# Nanobody design against an HD domain-containing protein

The target is an HD domain-containing protein from Pleosporales.

Target sequence (possibly a single domain): MQTRILATITVPNTPSITAAIAYTREQVAPQTFNHVMRSWLIGMASVSRLPTSLTSSLDLEAFAVAAILHDLGWSHNADLVTHDKRFEVDGANAARAFLLEQGWDVDRAQKVWDAIVLHTIPSIAAHASLLTALVSTGVMTELASPDVTRDMFGPDLVQATQDEWEAINRDFPREGLKGHLNETLIGLCRSKPEGVYGTWVAGYGEKFLGGEGWVDKRKGVDLIEGLTRE

Starting nanobody, numbered sequentially along the chain: QVQLQESGGGLVQAGGSLRLSCTYSGQSLSNYFVGWFRQAPGKERETVATILLSSGFTQYADAVKGRFTISRDNAKDTVYLEMNSLKPEDTAVYYCASLSLFSSSDDYDNWGQGTQVTVSS

Co-folded model of the target and the binder:
């Protein structure tokens, strides 16, 4: 497999990866594009430090495209965004469809779908396939830093260094990231509440839109306490 | 480091055709977008068409779809814009520019000097 160096990190260089980068750039805001590129590079920094016995069977091309495509559910293209599904599902569906058009077999594309749909739930993702666990921890490390992520989830899959994280941020700057994330997640609460209820994103609706009467209509506690009969 | 040179501009009557060329040098652009942009007097510069040199994937502005074709000849380090059915509103300075596939910005950062296209009515 051919490789290249991006932001000091050695990564695979394949036609599917270049197509995924071009596609993501077309679909998402610059802040999201830089976020997914950093997620990929940070995750590869960790992979490079893991024991070969663990990573020898890891599909590095699948890891790359899963990281690069993971936020397609935040696309400005209305054809990729539903009114009734979580953004993680929209993103996973869009990524799978893209990979099938690139000639990927169904099982391989499905593994990317699994990694994307779970990426925001590290308490589950860390216990799934190695691919899924590494995508989720790479994304979390991008958001919070290696040191913070190791404190939260342990060091086993979080091997990127602070120096690598800083170098990656230099080539893919974080300008406007937090504000963009807030606008995106609050926006989902307005535009697709049926895809937000009962998910972690509902916290944004209650925190920032509570004054407008926004409430999470599918809290798990309400199912048990309100609807389950004895 | 990347240098871009446009050619092929000129005066043409409405309904006519022109072919612009953008020759690039200084490095391989296999993982680059090359785009044609135009700026009419008093207006902001706008995207006309782009091509990813590695795959040949193209995009077009709505105003030129069906009339303009962007293409590449990687052996000659050249990107072309074939402009057909030209209208007076196509009158502008046309620029070619490049952007790395891996750039952190959507803003094209290597620009040619431009070539004038004038479409007379």
């Amino acid at each position: 497999m051919q490789t290249r160096i991006l932001a000091t990190i050695t990564v695979p260089n394949t036609p599917s990866i270049t197509a995924a980068i071009a596609y993501t750039r077309e679909q998402v805001a610059p802040q999201t594009f830089n976020h997914v590129m950093r997620s990929w590079l940070i995750g590869m920094a960790s992979v490079s430090r893991l024991p070969t016995s663990l990573t020898s069977s890891l599909d590095l091309e699948a890891f790359a495209v899963a990281a690069i495509l993971h936020d397609l559910g935040w696309s400005h293209n209305a054809d990729l965004v539903t009114h009734d599904k979580r953004f993680e599902v929209d993103g996973a569906n869009a990524a799978r469809a893209f990979l099938l058009e690139q000639g990927w077999d169904v099982d391989r594309a499905q593994k990317v779908w699994d990694a994307i749909v779970l990426h925001t739930i590290p308490s589950i993702a860390a216990h799934a396939s190695l691919l899924t666990a590494l995508v989720s921890t790479g994304v979390m490390t991008e958001l919070a830093s290696p040191d913070v992520t190791r404190d939260m989830f342990g060091p086993d899959l979080v091997q990127a260094t602070q120096d690598e994280w800083e170098a990656i941020n230099r080539d893919f700057p974080r300008e406007g990231l937090k504000g963009h994330l807030n606008e995106t997640l609050i926006g989902l609460c307005r535009s697709k509440p049926e895809g937000v209820y009962g998910t972690w994103v509902a916290g944004y609706g209650e925190k920032f839109l509570g004054g407008e009467g926004w409430v999470d209509k599918r809290k798990g506690v309400d199912l048990i306490e309100g609807l389950t009969r004895e | 480091q990347v240098q871009l040179q446009e050619s092929g501009g000129g005066l043409v009557q409405a309904g006519g055709s022109l072919r612009l060329s953008c020759t690039y040098s200084g490095q391989s652009l296999s993982n680059y977008f090359v785009g044609w942009f135009r700026q009419a007097p008093g207006k902001e510069r706008e995207t006309v068409a782009t091509i990813l040199l590695s795959s040949g994937f193209t995009q077009y502005a709505d105003a030129v779809k069906g009339r303009f074709t962007i293409s590449r000849d990687n052996a000659k380090d050249t990107v072309y814009l074939e402009m057909n059915s030209l209208k007076p509103e196509d009158t502008a300075v046309y620029y070619c520019a490049s952007l790395s596939l891996f750039s952190s910005s959507d803003d094209y950062d290597n620009w040619g000097q431009g070539t004038q296209v004038t479409v007379s009515s």

Binding is judged from the interfaces of predicted structures, so structures and outcomes alike are computed, not measured.

## CDR2 position 57 and CDR3 serines

Trial 1 makes the replacement F57Q in the binder's CDR2 and comes out ahead in the prediction. Both Phe57 and Gln57 only graze target Glu26, so the contacts do not explain the gain. A polar amide may suit that spot better than a ring with little to lie against. This variant becomes the baseline, the best design so far.

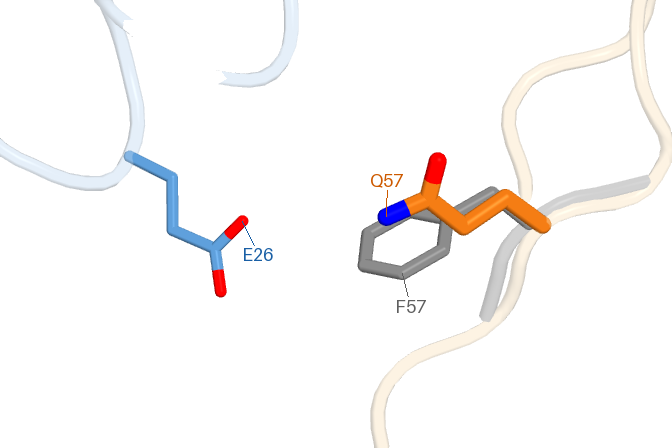
F57Q beside target Glu26, with the old side chain in gray, the new one in orange and the target in blue. Each close-up shows one of several predicted models, with close polar atoms joined by dashes; the text goes by what most predictions agree on, which may be fewer bonds.

Trial 2 combines Q57R with S104G in CDR3 and comes out about level, leaving the baseline unchanged. Arg57 forms a salt bridge with target Glu26, but binder Gln59 loses its hydrogen bond to that glutamate, and binder Phe33 stops resting on target Ala22. Gly104 keeps the backbone hydrogen bond to target Asn34 while giving up serine's contact with target Phe172. The gain and losses may cancel.

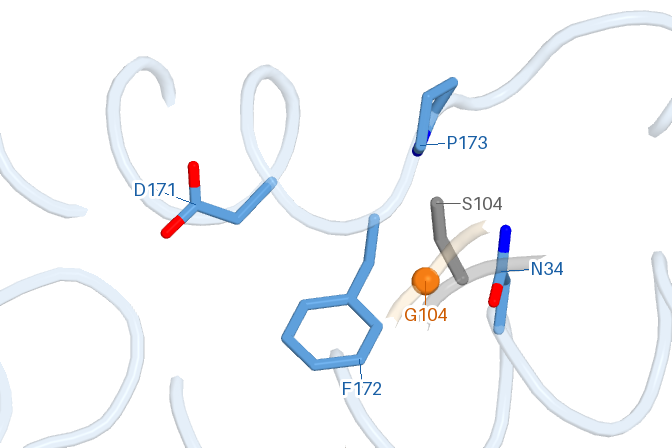
S104G with target Asn34, Asp171, Phe172 and Pro173.

Trial 3 pairs Q57F with S105D in CDR3, and the prediction puts it far behind. The restored Phe57 only brushes target Ala22, Asp105 keeps the backbone hydrogen bond to target Arg25, and binder Gln59 gains packing against target Glu26. These contacts do not account for so large a drop. Undoing the first trial and adding a charge could both contribute.

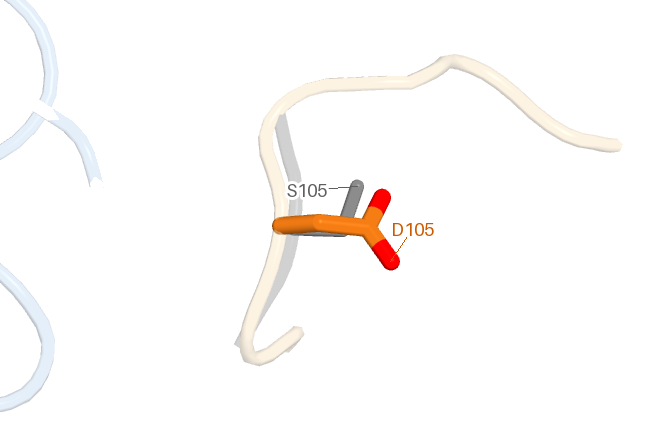
S105D, with no target residue close enough to be drawn.

## CDR3 around target Arg25

Trial 4 changes two CDR3 serines, S100R and S103G, and falls far behind the baseline. Ser100 lies at the fringe of target Arg25, and Ser103 makes a backbone hydrogen bond to it. The variant cannot be placed reliably on the target. Repulsion between arginines or a loop loosened by glycine could be responsible, but the trial does not separate them.

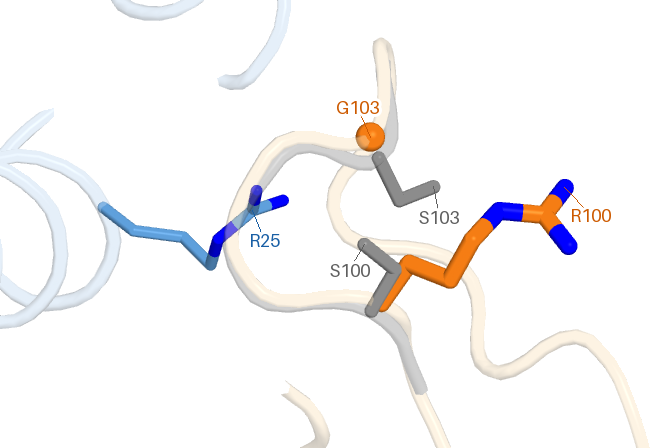
S100R and S103G with target Arg25.

Trial 5, S100Y, finishes roughly even with the baseline and is not kept. Like serine, Tyr100 hardly reaches target Arg25. Elsewhere, binder Gln59 settles against target Glu26 and binder Phe102 against target Met37, without a net benefit. Position 100 seems to have room for a large neutral side chain but little for it to grip.

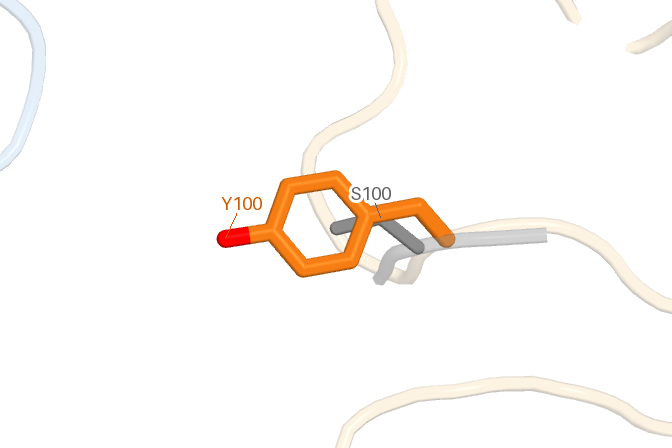
S100Y, with no target residue near enough to be shown.

Trial 6 introduces L101A in CDR3 and comes out far behind. In the baseline, Leu101 lies against target Thr18, Ile21 and Ala22 and makes a backbone hydrogen bond to Arg25. With alanine, the prediction finds no dependable binding arrangement. A methyl group probably cannot cover this helical patch as leucine does, which suggests that Leu101 is a hydrophobic anchor.

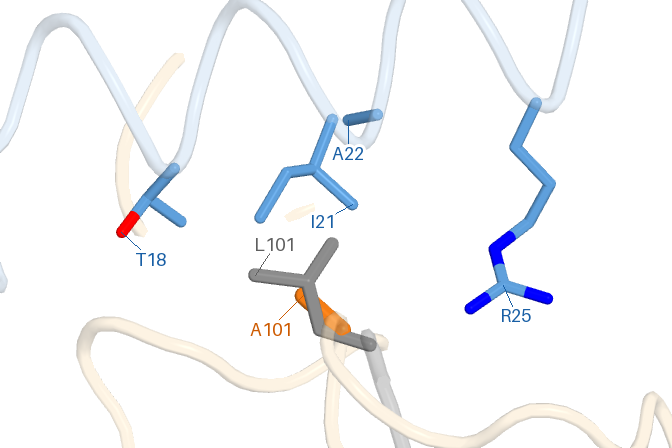
L101A with target Thr18, Ile21, Ala22 and Arg25.

Trial 7 shifts a negative charge along CDR3 through S105D and D106A, and also lands far behind. Ala106 touches target Pro30 but cannot make aspartate's salt bridge to target Arg25, and position 105 loses its backbone hydrogen bond to the same arginine. A new hydrogen bond from binder Ser104 to the backbone of target Asp171 does not compensate. A poorer hold on Arg25 is the likely cause, though neither replacement is tested alone.

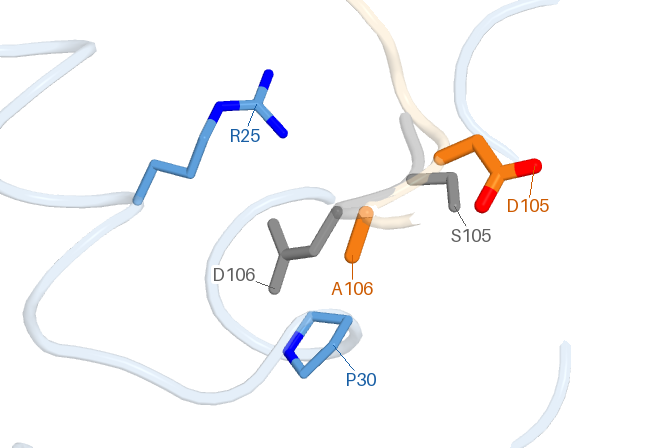
S105D and D106A with target Arg25 and Pro30.

## CDR3 position 102 and CDR2 position 52

Trial 8 joins L52W in CDR2 with F102L in CDR3, and the pair comes out far behind in the prediction. Leu52 only skims target Thr18 and Ala22, whereas Phe102 sits against target Arg4 and Leu6 on a strand and Ile21 on a helix. The variant has no trustworthy placement. Tryptophan may crowd the helix, leucine may fill the ring's site poorly, or both.

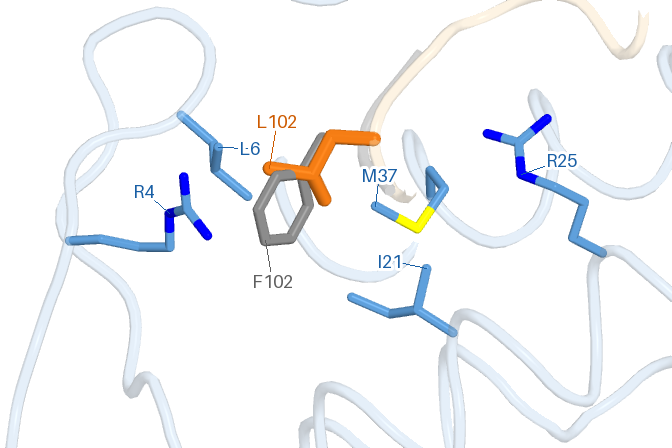
F102L with target Arg4, Leu6, Ile21, Arg25 and Met37.

Trial 9 makes the replacement F102Y, which comes out ahead. Tyr102 preserves the ring's contacts with target Arg4, Leu6 and Ile21 and adds a hydrogen bond to Asn13 in a target loop. The hydroxyl plausibly helps by reaching a polar partner at no cost to the packing. Tyr102 joins Gln57 in the baseline.

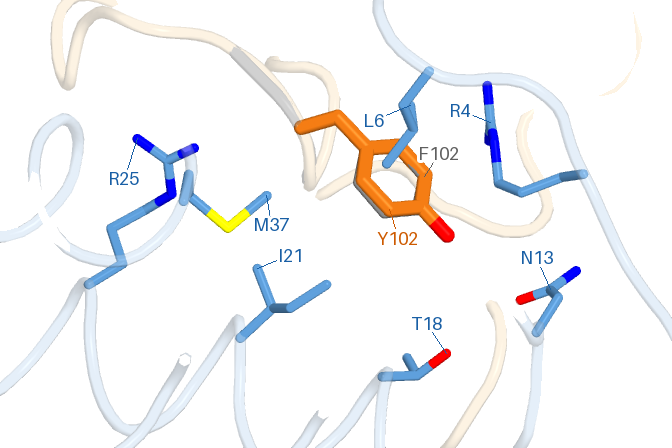
F102Y among target residues including Arg4, Leu6, Asn13 and Ile21.

With L52Y, trial 10 comes out behind the new baseline. Tyr52 presses on target Ala22, which leucine only skims, and binder Leu99 gains packing against target Arg25. The added contacts do not explain the loss. A bulky ring may fit awkwardly here, a reading also compatible with the tryptophan in trial 8.

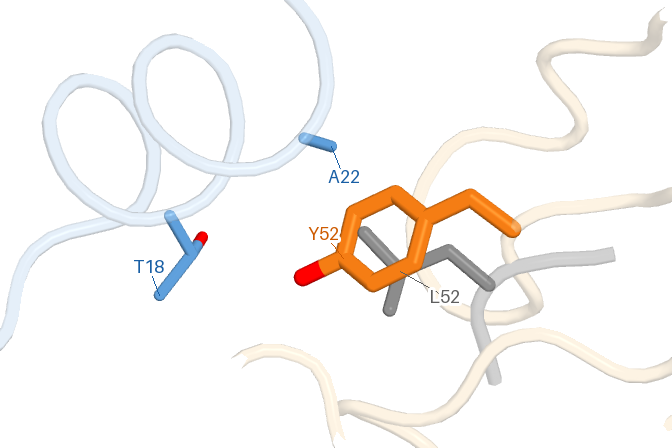
L52Y with target Thr18 and Ala22.

Trial 11 combines Y102E and S103A, and the prediction places it far behind. Glu102 forms a salt bridge with target Arg4 and contacts Leu6 and Met37, but loses tyrosine's packing on Ile21 and its hydrogen bond to Asn13. Ala103 retains the backbone hydrogen bond to target Arg25. A charge pair seems a poor substitute for the ring in this partly hydrophobic site, although S103A may share the cost.

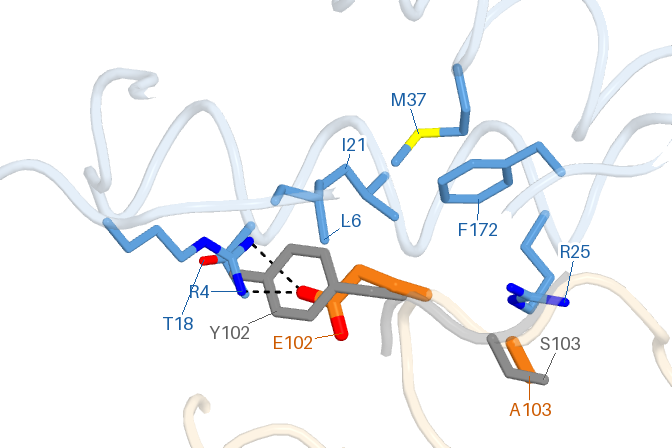
Y102E and S103A among target residues including Arg4, Leu6, Ile21, Arg25 and Met37.

## CDR3 positions 99 and 104

Trial 12 introduces L99E and comes out far behind. Leu99 has only marginal contact with target Arg25, and the glutamate variant yields no reliable complex. An opposite charge nearby does not guarantee a salt bridge. Leucine may instead support the loop's shape or occupy a spot too sheltered for a charge, though its light target contact cannot settle this.

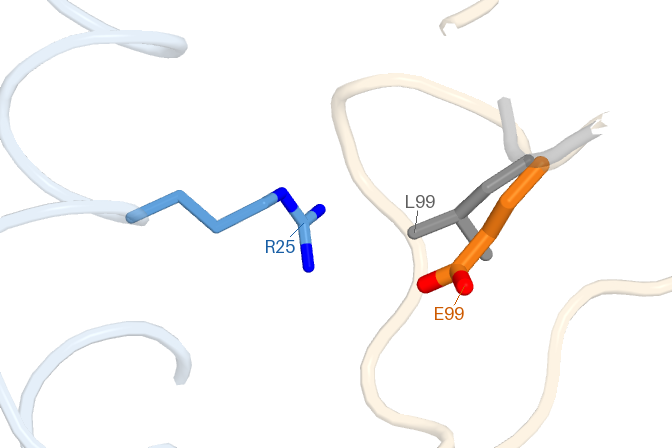
L99E near target Arg25, with the variant laid onto the baseline's pose.

Trial 13, S104Q, ends far behind the baseline. Ser104 fits against target Phe172 and makes a backbone hydrogen bond to target Asn34. With glutamine, the binder's position becomes uncertain. Since the variant containing Gly104 stays level in trial 2, limited space for a longer side chain is a reasonable inference.

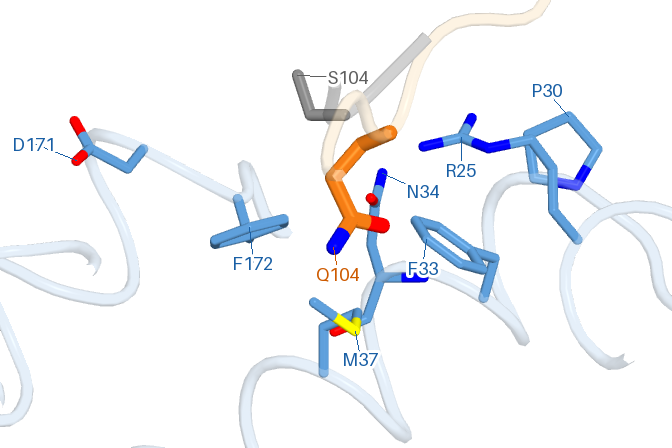
S104Q laid onto the baseline's pose, with target residues including Pro30, Phe33, Asn34 and Phe172.

## CDR1 and CDR2 around target Ala22

Trial 14 pairs F33L in the binder's CDR1 with Q57F and comes out ahead in the prediction. Binder Phe33 rests on target Ala22 and Arg25, which the smaller Leu33 only brushes. Gln57 has no steady target contact in the baseline, but Phe57 now nestles among target Ala19, Ala22, Tyr23 and Phe98. Binder Leu52 gains packing on target Thr18. Binder Gln59 trades its hydrogen bond to target Glu26 for one to the backbone of Ala22, and also leans on Tyr23.

Phe57 hardly reaches the target in the starting design or in trial 3, both of which have binder Phe33. Shrinking residue 33 may therefore let CDR2 settle closer and bury the ring. This remains an inference, since F33L is not tested alone and those earlier designs also lack Tyr102. Both replacements enter the baseline.

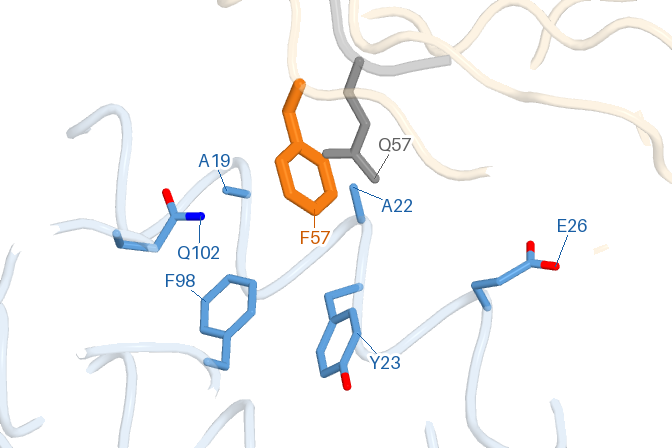
Q57F with target Ala19, Ala22, Tyr23, Glu26, Phe98 and Gln102.

## CDR3 position 102 and CDR2 position 59

Trial 15 makes the replacement Y102R and falls far behind. In this baseline, Tyr102 still lies against target Arg4, Leu6 and Ile21, although without the Asn13 hydrogen bond. The variant docks differently, with Arg102 just grazing target Arg150 and Pro155. Losing the ring and bringing a positive charge toward target Arg4 may both disfavor the original site.

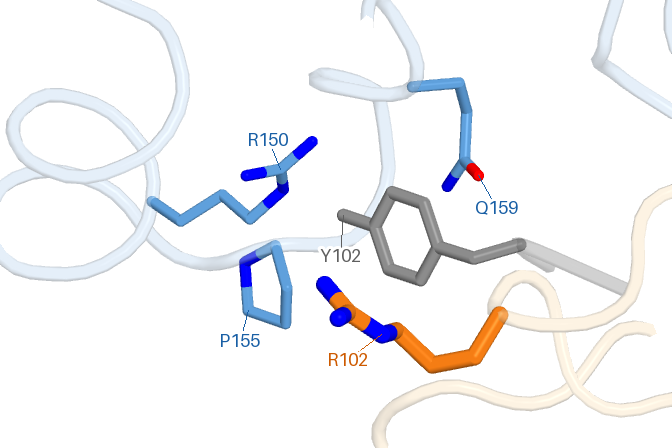
Y102R with target Arg150, Pro155 and Gln159, with the old binder laid onto the new pose.

In trial 16, Q59S in CDR2 comes out far behind. Gln59 hydrogen-bonds to the backbone of target Ala22 and lies along Tyr23 and Glu26, whereas Ser59 offers only a hydrogen bond to Glu26. Serine is probably too short to supply both the bond and the packing. A close approach of like charges, between binder framework Asp62 and target Asp79, also disappears, but any relief is insufficient.

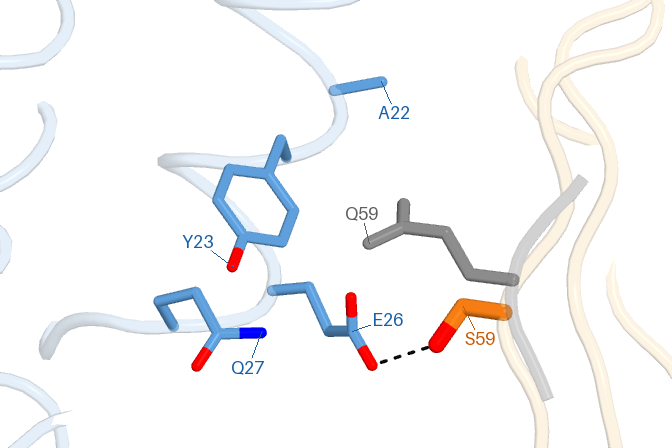
Q59S with target Ala22, Tyr23, Glu26 and Gln27.

Trial 17 introduces Y102D, and the prediction leaves it far behind the baseline. Without the tyrosine against target Arg4, Leu6 and Ile21, no convincing complex emerges. Aspartate complements the charge of Arg4 but is likely too short and polar to cover the two hydrophobic residues.

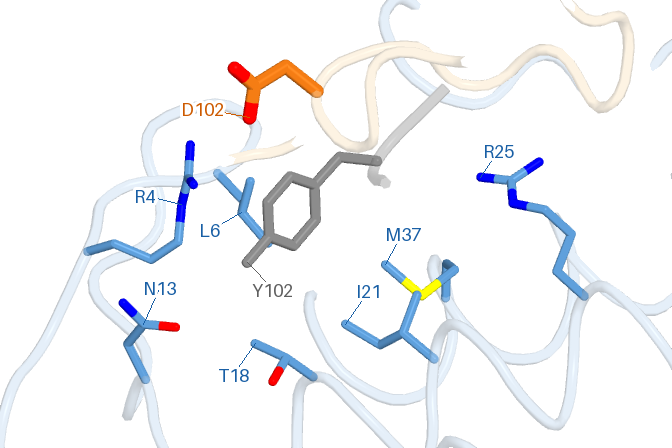
Y102D laid onto the baseline's pose, with target residues including Arg4, Leu6, Asn13 and Ile21.

## The whole interface

The best design is the one from trial 14, which comes out far ahead of the start and has a confidently predicted interface. Its net replacements are F33L and F102Y, since position 57 has returned to phenylalanine.

Final sequence: QVQLQESGGGLVQAGGSLRLSCTYSGQSLSNYLVGWFRQAPGKERETVATILLSSGFTQYADAVKGRFTISRDNAKDTVYLEMNSLKPEDTAVYYCASLSLYSSSDDYDNWGQGTQVTVSS

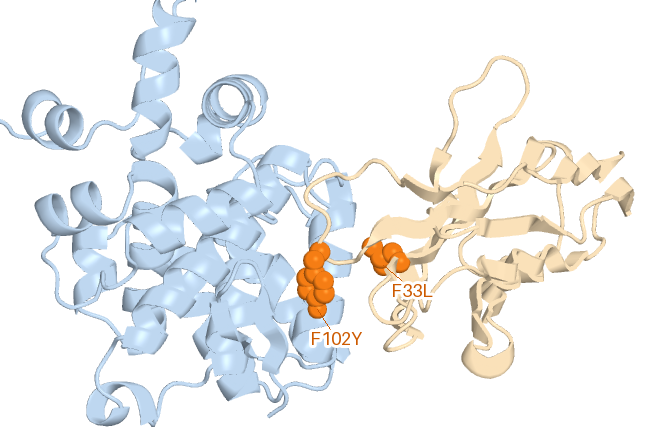
The final complex, with the target in pale blue, the binder in pale orange and side chains that differ from the start as orange spheres.

In CDR3, the predictions favor leucine at 101 against target Thr18, Ile21 and Ala22, and an aromatic ring at 102, preferably tyrosine, against target Arg4, Leu6 and Ile21. They favor surrounding target Arg25 with backbone hydrogen bonds from binder positions 101, 103 and 105, packing from Leu99 and a salt bridge from Asp106. A small residue at 104 suits the space beside target Asn34 and Phe172.

In CDR2, the favored arrangement has Leu52 on target Thr18, the long polar Gln59 along target Ala22, Tyr23 and Glu26, and Phe57 against target Ala19, Ala22, Tyr23 and Phe98. That ring is favored together with binder Leu33, while glutamine does better at 57 in the starting background.

The predictions argue against a charge at binder position 102, glutamate at 99, shortening Leu101 or Gln59, lengthening Ser104 and placing a bulky ring at 52. Asp105 is also suspect, though it appears only in paired replacements. No variant that adds a charged side chain comes out ahead, even when a new salt bridge forms.